Minibinder designs against coatomer subunit epsilon

The target was coatomer subunit epsilon from Rhabditida: MAKSGDIDMLFEVRNNFLLGAYQNSINEAQNVRLKSDEERLARDVYMYRAYIAQNKPSIALSEINASSAPPALVAVRRFAEYMANPANRSKIVEEVEAEFNGDIPNDDTVFLMSAIIYMREQNIDNALRLLHQSDSLECRAATVQCLLKLDRVDLAAKEVKKMQEIDEDSTVTQLALAWLNTALVSLC

The starting design was a 66-residue minibinder: NEEAKKALKNLIKILREFKVDIKNPDAILNFFSYRPYLPLMSEKQIKKVIKALYKEMGLEYKEEEE

The predicted pose of the binder on its target:
Amino acid sequence: MAKSGDIDMLFEVRNNFLLGAYQNSINEAQNVRLKSDEERLARDVYMYRAYIAQNKPSIALSEINASSAPPALVAVRRFAEYMANPANRSKIVEEVEAEFNGDIPNDDTVFLMSAIIYMREQNIDNALRLLHQSDSLECRAATVQCLLKLDRVDLAAKEVKKMQEIDEDSTVTQLALAWLNTALVSLC
Amino acid sequence: NEEAKKALKNLIKILREFKVDIKNPDAILNFFSYRPYLPLMSEKQIKKVIKALYKEMGLEYKEEEE
């Protein structure tokens, strides 16, 4: 076991993305040296999500080949399609529903990106059903947002506590804690 | 309300941990406006939170014209 070699090579890519510093996240993604396909896939997921957040979904549409890309990138590309043209959103929602009712890939990014589409469509119930299938901290953070949208601050607080038990110091956990406390202030 | 005061103190701590420029209300607005998944609060609701934060910190909050 190479414990001393377990460096989180994606920390800057992920952290900048989560804080909304999308150009910094993209720059870090382009400069980082990664040894595994798993790490390279995670980097690409953050990079294309950052481009979409910058209102540049066309980059994901042109660079991700839907017929050959891993399921995580196919899901990111679908979100890019959803964002690129509002006229196509009902078609994209039908694709998500068909996949959800059939053979949805068992992938944290697929669950997250599909849930985000449901969240933007105000279908919080289906978003929660997808998010429940993943234990990832990002899916838990999205669950917190869903619960706060439903005015279930009590349930959101329990979810944030679970995130703190998993990784109290993570950026995702601290963001979820901030969202919870913002909601608590707003109840005044 | 003691719950609200505790939440405000928690938010101040979080803002400092993330090194958000608390003297710039727009920096705080941007920090709380970012929701990678779902926008939870309107800009007006967030501005109310910022006003409460400044009151808790003893800072003067200048409201913008609307």

The binder's first helix lay along the target's C-terminal helix, from Gln174 to Cys188, while its loop from Tyr34 to Leu40 reached target residues including Tyr22, Gln145 and Trp179. All structures and outcomes were computed from models, not measured. Each round made replacements in the template, the best design so far, and was compared with it. Below, replaced residues belong to the binder, and the residues they touch belong to the target.

1. The first helix received glycine in place of Ala4, which touched Cys188, valine in place of Ala7, against Asn181 and Leu184, and glutamate in place of Leu8, against Val185. The design ranked far worse. Gly4 made no steady contact, and the binder's Asn10 lost its hydrogen bond to Asn181. Glycine may have loosened the helix, and glutamate probably suited Val185 poorly.

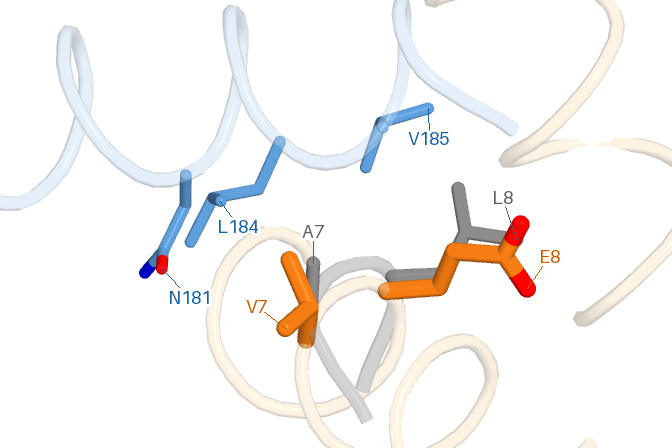
Valine at 7 and glutamate at 8 near Asn181, Leu184 and Val185, with old side chains gray, new ones orange and target residues blue. Each close-up shows one of several predicted models, with close polar atoms joined by dashes; some don't hold up in repeat predictions, and the text doesn't count them.

2. Isoleucine went in place of Asn1, beside Cys188, and lysine in place of Tyr37, which lay among Leu112, Ile116, Ala142 and Trp179 and hydrogen-bonded to Glu138. Predicted affinity decreased sharply. The pose shifted, Ile1 lost contact, and Lys37 bonded to Asn55 and Arg120, suggesting that the largely nonpolar pocket disfavored a charge.

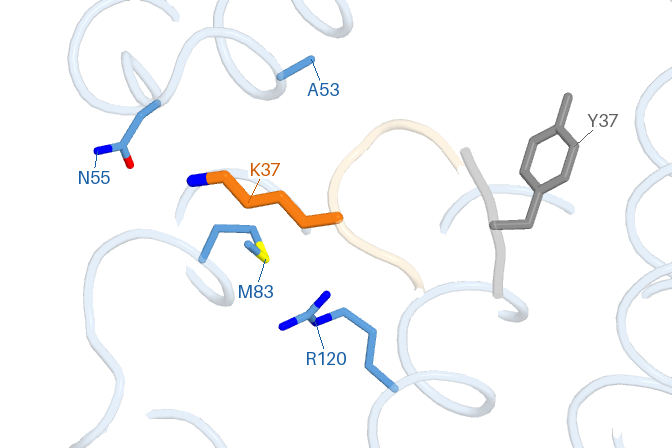
Lysine at 37 near the target's Asn55 and Arg120, with the old binder laid onto the new pose.

3. This round put serine in place of Asn10, bonded to Asn181, and tyrosine in place of both Phe18, against Leu19, Thr171, Gln174 and Leu175, and Phe32, which grazed Ala178 and Thr182. Computed binding went down. Ser10 kept the bond without the packing, and Tyr18 lost Leu175; either could have contributed.

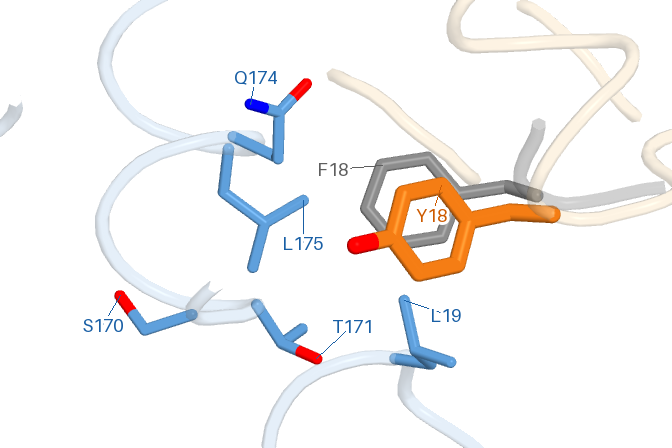
Tyrosine at 18 beside the target's Leu19, Thr171, Gln174 and Leu175.

4. Tyrosine went in place of Leu11, against Ala178 and Asn181, aspartate in place of Tyr34, bonded to Phe17 and Tyr22, and phenylalanine in place of Leu38, against Met119 and Lys149. The result ranked far worse. No reliable pose emerged, so crowding at position 11 was only one possible cause.

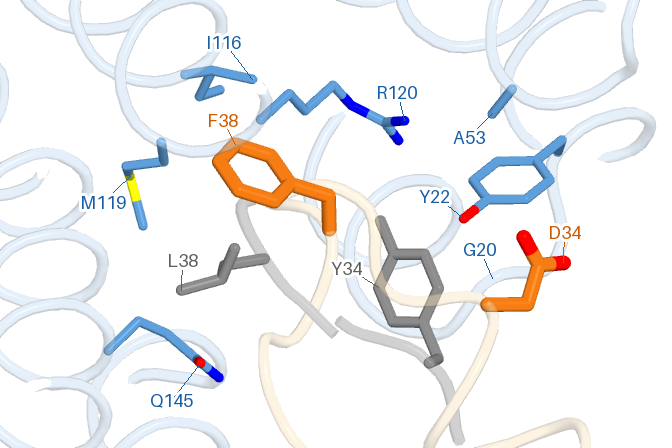
Aspartate at 34 and phenylalanine at 38, with the target's Tyr22, Met119 and Gln145.

5. The replacements were isoleucine in place of Phe32, at the interface's edge, and glutamate in place of Leu38, beside Met119 and Lys149. Predicted affinity increased, and this became the template. Ile32 only brushed Trp179 and Thr182, and Glu38 only Gln145, so contacts did not explain the gain. The target's nearby Arg120 and Lys149 may have favored an acid.

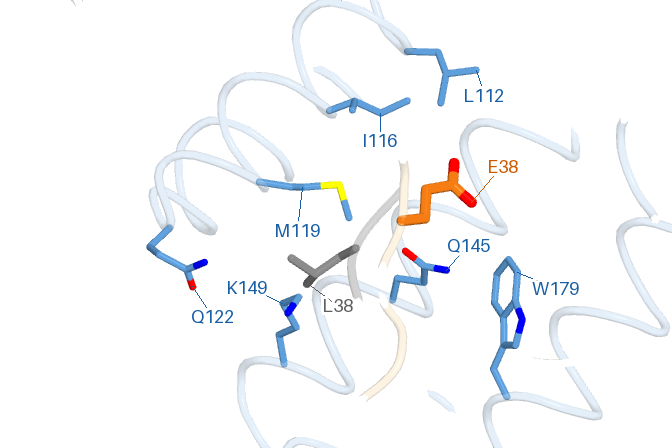
Glutamate at 38 near the target's Met119, Gln145 and Lys149.

6. Lysine went in place of Ala4, beside Cys188, and leucine in place of both the peripheral Ile32 and Tyr37, which now only grazed Arg49, Ile116 and Arg120. The design ranked better and was carried forward. Lys4 added Val185, Leu32 stayed peripheral, and Leu37 settled against Ile116, Ala142, Gln145 and Trp179. Refilling that pocket plausibly contributed.

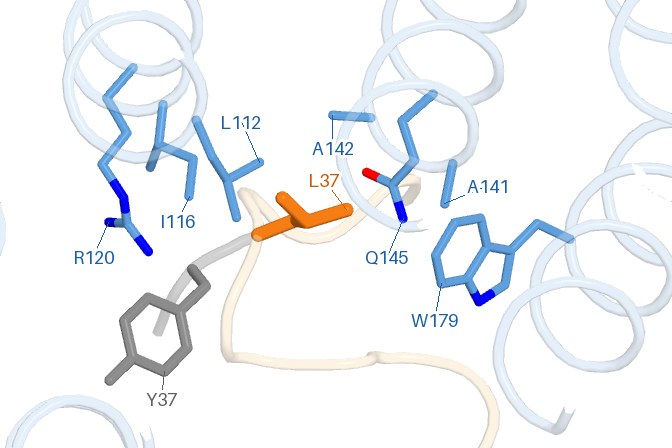
Leucine at 37 among the target's Ile116, Ala142, Gln145 and Trp179.

7. Next came leucine in place of Glu17, which brushed Gln174, histidine in place of Phe18, against Leu19, Thr171 and Gln174, and valine in place of Arg35, against Tyr22. These were expected to hurt. Leu17 leaned on Gln174, but His18 lost Leu19 and Val35 scarcely reached Tyr22, suggesting a net loss of packing.

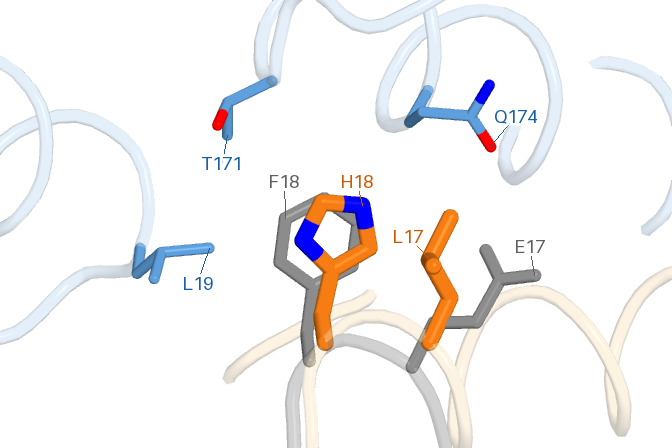
Leucine at 17 and histidine at 18 near the target's Leu19, Thr171 and Gln174.

8. Isoleucine went in place of Leu11, on Ala178 and Asn181, asparagine in place of Arg35, on Tyr22, and glutamate in place of Lys44, which had no steady partner. Computed binding fell steeply. Ile11 traded Ala178 for Thr182, Asn35 turned to Gln145 and Trp179, and the binder's Tyr34 left Trp179. Both helix and loop may have fitted less well.

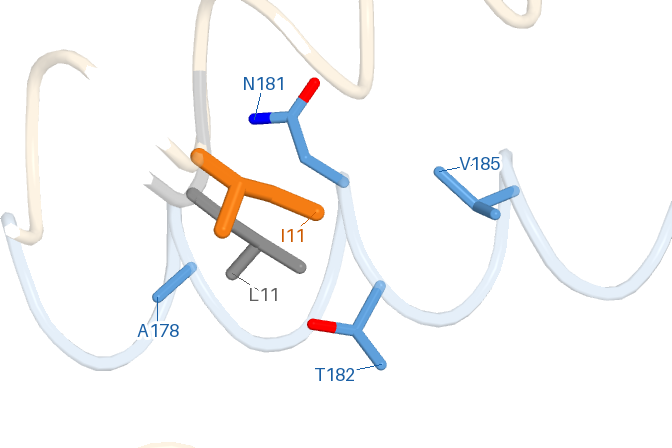
Isoleucine at 11 beside the target's Ala178, Asn181 and Thr182.

9. This round tried asparagine in place of Ala7, against Asn181 and Leu184, methionine in place of Phe18, by Leu19, Thr171 and Gln174, and glycine in place of Asn30, which lacked lasting contacts. The ranking barely moved, and the template stayed. Asn7 lost Asn181 and Met18 lost Leu19, perhaps offset by a new hydrogen bond from the binder's Glu38 to Gln122.

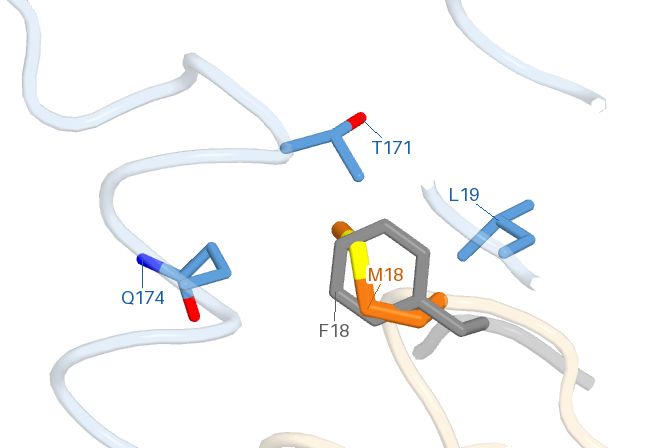
Methionine at 18 with the target's Leu19, Thr171 and Gln174.

10. Leucine went in place of Glu3, which grazed Leu184, lysine in place of Leu8, on Val185, and asparagine in place of Pro36, on Phe17 and Tyr22. Predicted affinity decreased. Leu3 rested on Leu184 and Lys8 kept Val185, but Asn36 lost Tyr22. As in round 1, a charge at position 8 may have been unwelcome.

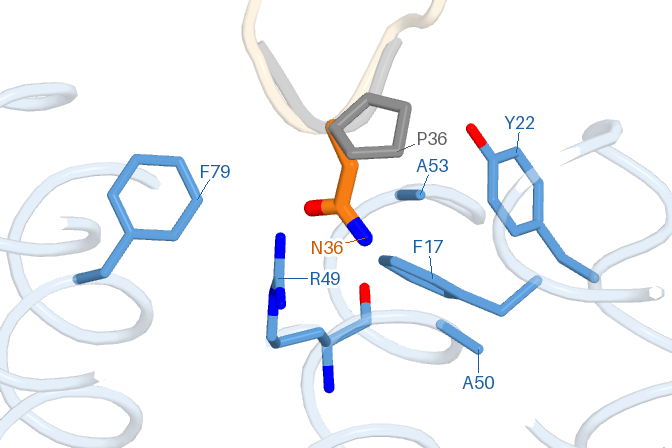
Asparagine at 36 near the target's Phe17 and Tyr22.

11. Tyrosine was tried in place of Ala7, against Asn181 and Leu184, with asparagine in place of Arg35, against Tyr22. The pair ranked far worse. Tyr7 exchanged Asn181 for Cys188, while Asn35 again bonded to Gln145 and the binder's Tyr34 again left Trp179. That repetition suggested Asn35 rearranged the loop, though the bulky ring could also have mattered.

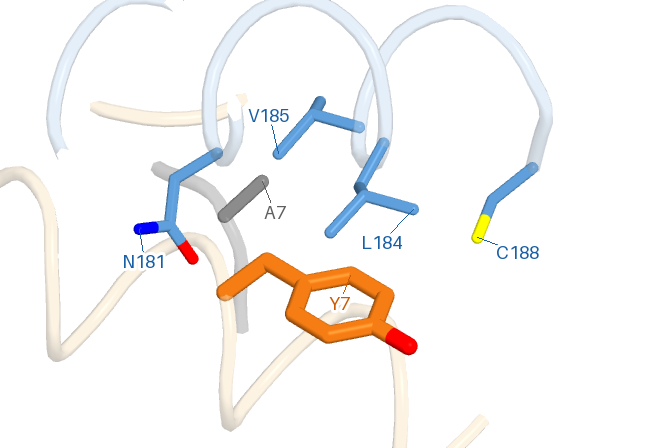
Tyrosine at 7 by the target's Asn181, Leu184 and Cys188.

12. Isoleucine went in place of Ala7, on Asn181 and Leu184, glutamine in place of Glu38, now against Arg120 and Lys149, and leucine in place of Val49, on Thr182 and Val185. Computed binding went down greatly. Leu49 kept its partners and Ile7 added Val185, but Gln38 lost Lys149 and the binder's Asn10 lost Asn181. Lost charge attraction and a displaced helix were both plausible.

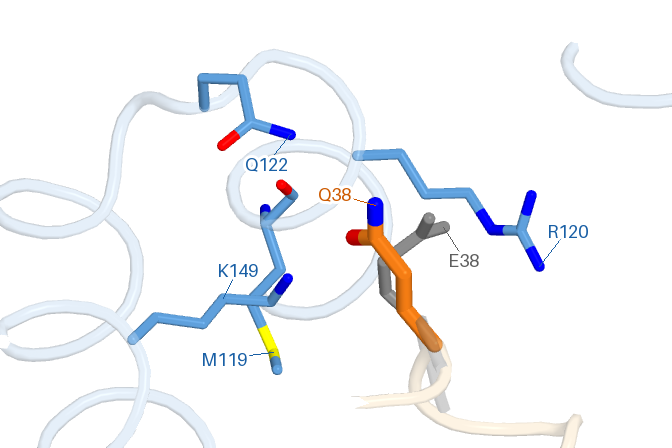
Glutamine at 38 near the target's Arg120 and Lys149.

13. The design took leucine in place of Arg35, against Tyr22, and glutamine in place of Glu66, which had no regular contact. It ranked worse. Gln66 remained free and Leu35 only skimmed Tyr22 and Arg120, so arginine's longer reach was probably missed.

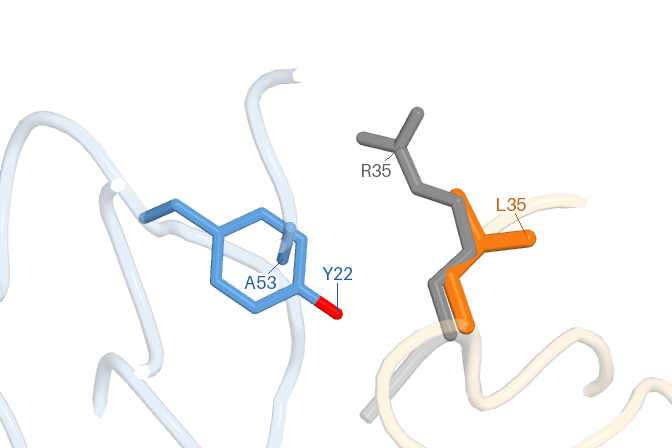
Leucine at 35 with the target's Tyr22 and Ala53.

14. Valine went in place of both Lys4, on Val185 and Cys188, and Ile14, on Leu177 and Ala178, with glutamate in place of Leu37, in the Trp179 pocket. Predicted affinity decreased markedly. Val4 kept its partners, Val14 lost Leu177, and Glu37 swung toward a salt bridge with Arg49, which apparently could not make up for the lost packing.

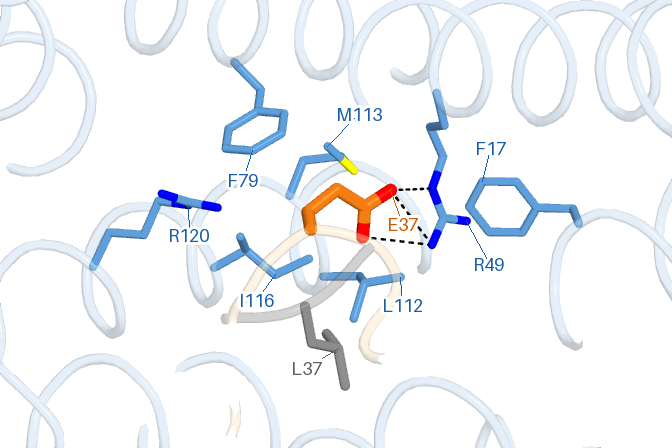
Glutamate at 37 near the target's Arg49, Phe79, Ile116 and Arg120.

15. Glutamine went in place of Lys4, on Val185 and Cys188, and glutamate in place of Leu11, on Ala178 and Asn181. These were expected to hurt badly. Gln4 bonded to Val185's backbone and Glu11 to Thr182, but the binder's Asn10 lost Asn181. Burying an acid between the helices was probably costly.

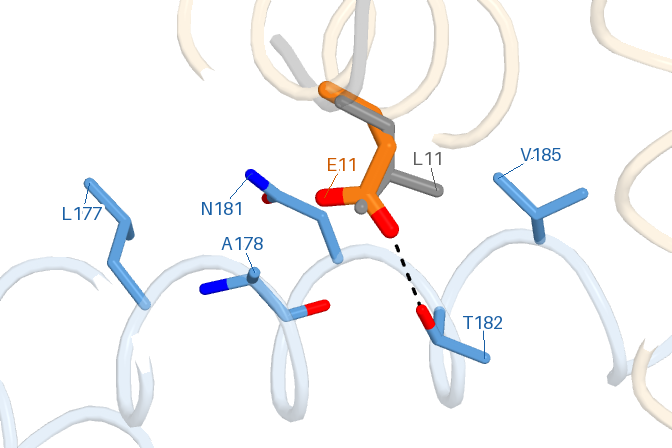
Glutamate at 11 among the target's Ala178, Asn181 and Thr182.

16. Glycine went in place of Asn1, now without a partner, and glutamate in place of both Tyr34, on Leu18, Leu175 and Trp179, and Pro36, on Phe17 and Tyr22. Computed binding was about level, leaving the template unchanged. Glu34 made little contact, while Glu36 formed a salt bridge with Arg49 and a backbone bond to Arg120, possibly compensating.

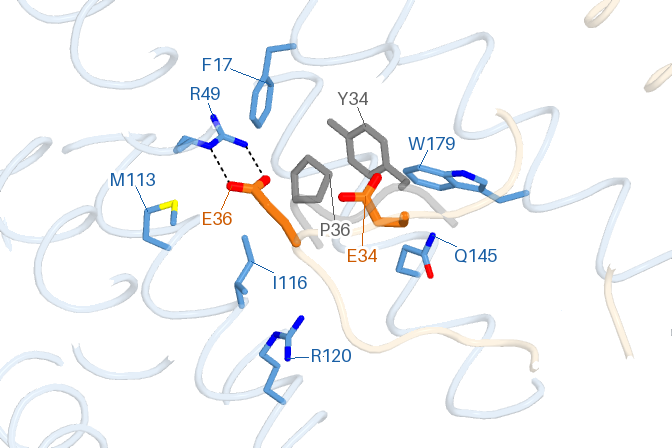
Glutamates at 34 and 36 with the target's Arg49, Arg120 and Trp179.

17. This round put alanine in place of Leu11, on Ala178 and Asn181, serine in place of Pro36, on Phe17 and Tyr22, and arginine in place of Glu38, on Arg120 and Lys149. The design ranked far worse. Its pose was too uncertain to interpret, though a cavity at 11 or charge repulsion at 38 was conceivable.

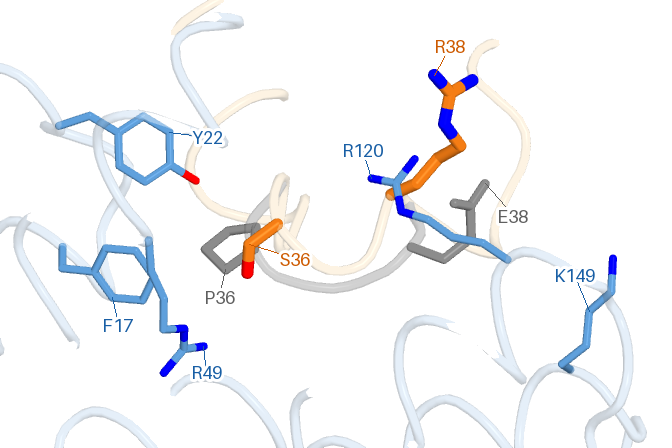
Serine at 36 and arginine at 38 with the target's Tyr22, Arg120 and Lys149.

18. Lysine went in place of Glu17, which brushed Gln174, leucine in place of Phe18, against Leu19, Thr171 and Gln174, and aspartate in place of Glu38, against Arg120 and Lys149. Predicted affinity increased, making this the template. Leu18 kept phenylalanine's partners, while Lys17 formed a salt bridge with Asp169 and Asp38 another with Lys149. Both pairings likely helped, although neither was tested alone.

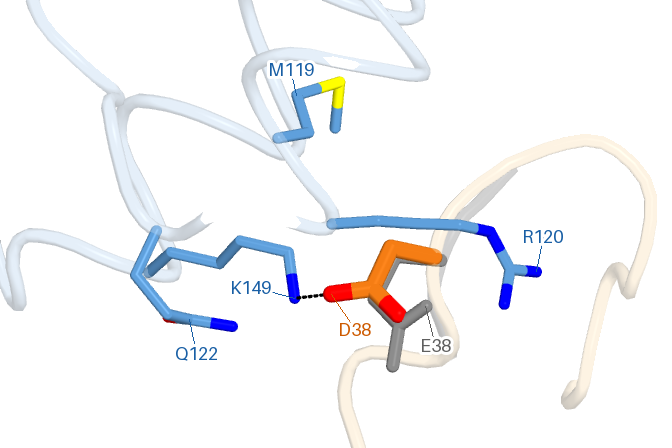
Aspartate at 38 beside the target's Met119, Arg120 and Lys149.

The round 18 design was the best overall, ranking far better than the start, with a confidently modelled interface: NEEKKKALKNLIKILRKLKVDIKNPDAILNFLSYRPLDPLMSEKQIKKVIKALYKEMGLEYKEEEE

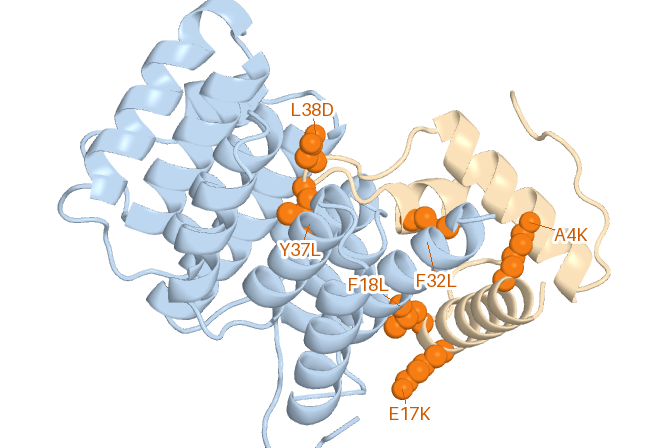
The final complex, target pale blue and binder pale orange, with side chains differing from the start as orange spheres.

Replacements always came in groups, so preferences at single positions remained inferences. Along the target's C-terminal helix, the predictions favored nonpolar side chains at binder positions 8, 11 and 14, with Asn10 bonded to Asn181 and lysine at 4. Every design that replaced Leu11 ranked far worse, as did those with valine, isoleucine or tyrosine at 7. Position 18 suited leucine, phenylalanine or methionine, and lysine at 17 complemented the target's Asp169.

In the binder's loop, the predictions favored arginine at 35 against the target's Tyr22, leucine at 37 between its Ile116 and Trp179, and an acid at 38 facing its Lys149. They argued against shortening Arg35, placing either charge at 37, or giving up the negative charge at 38.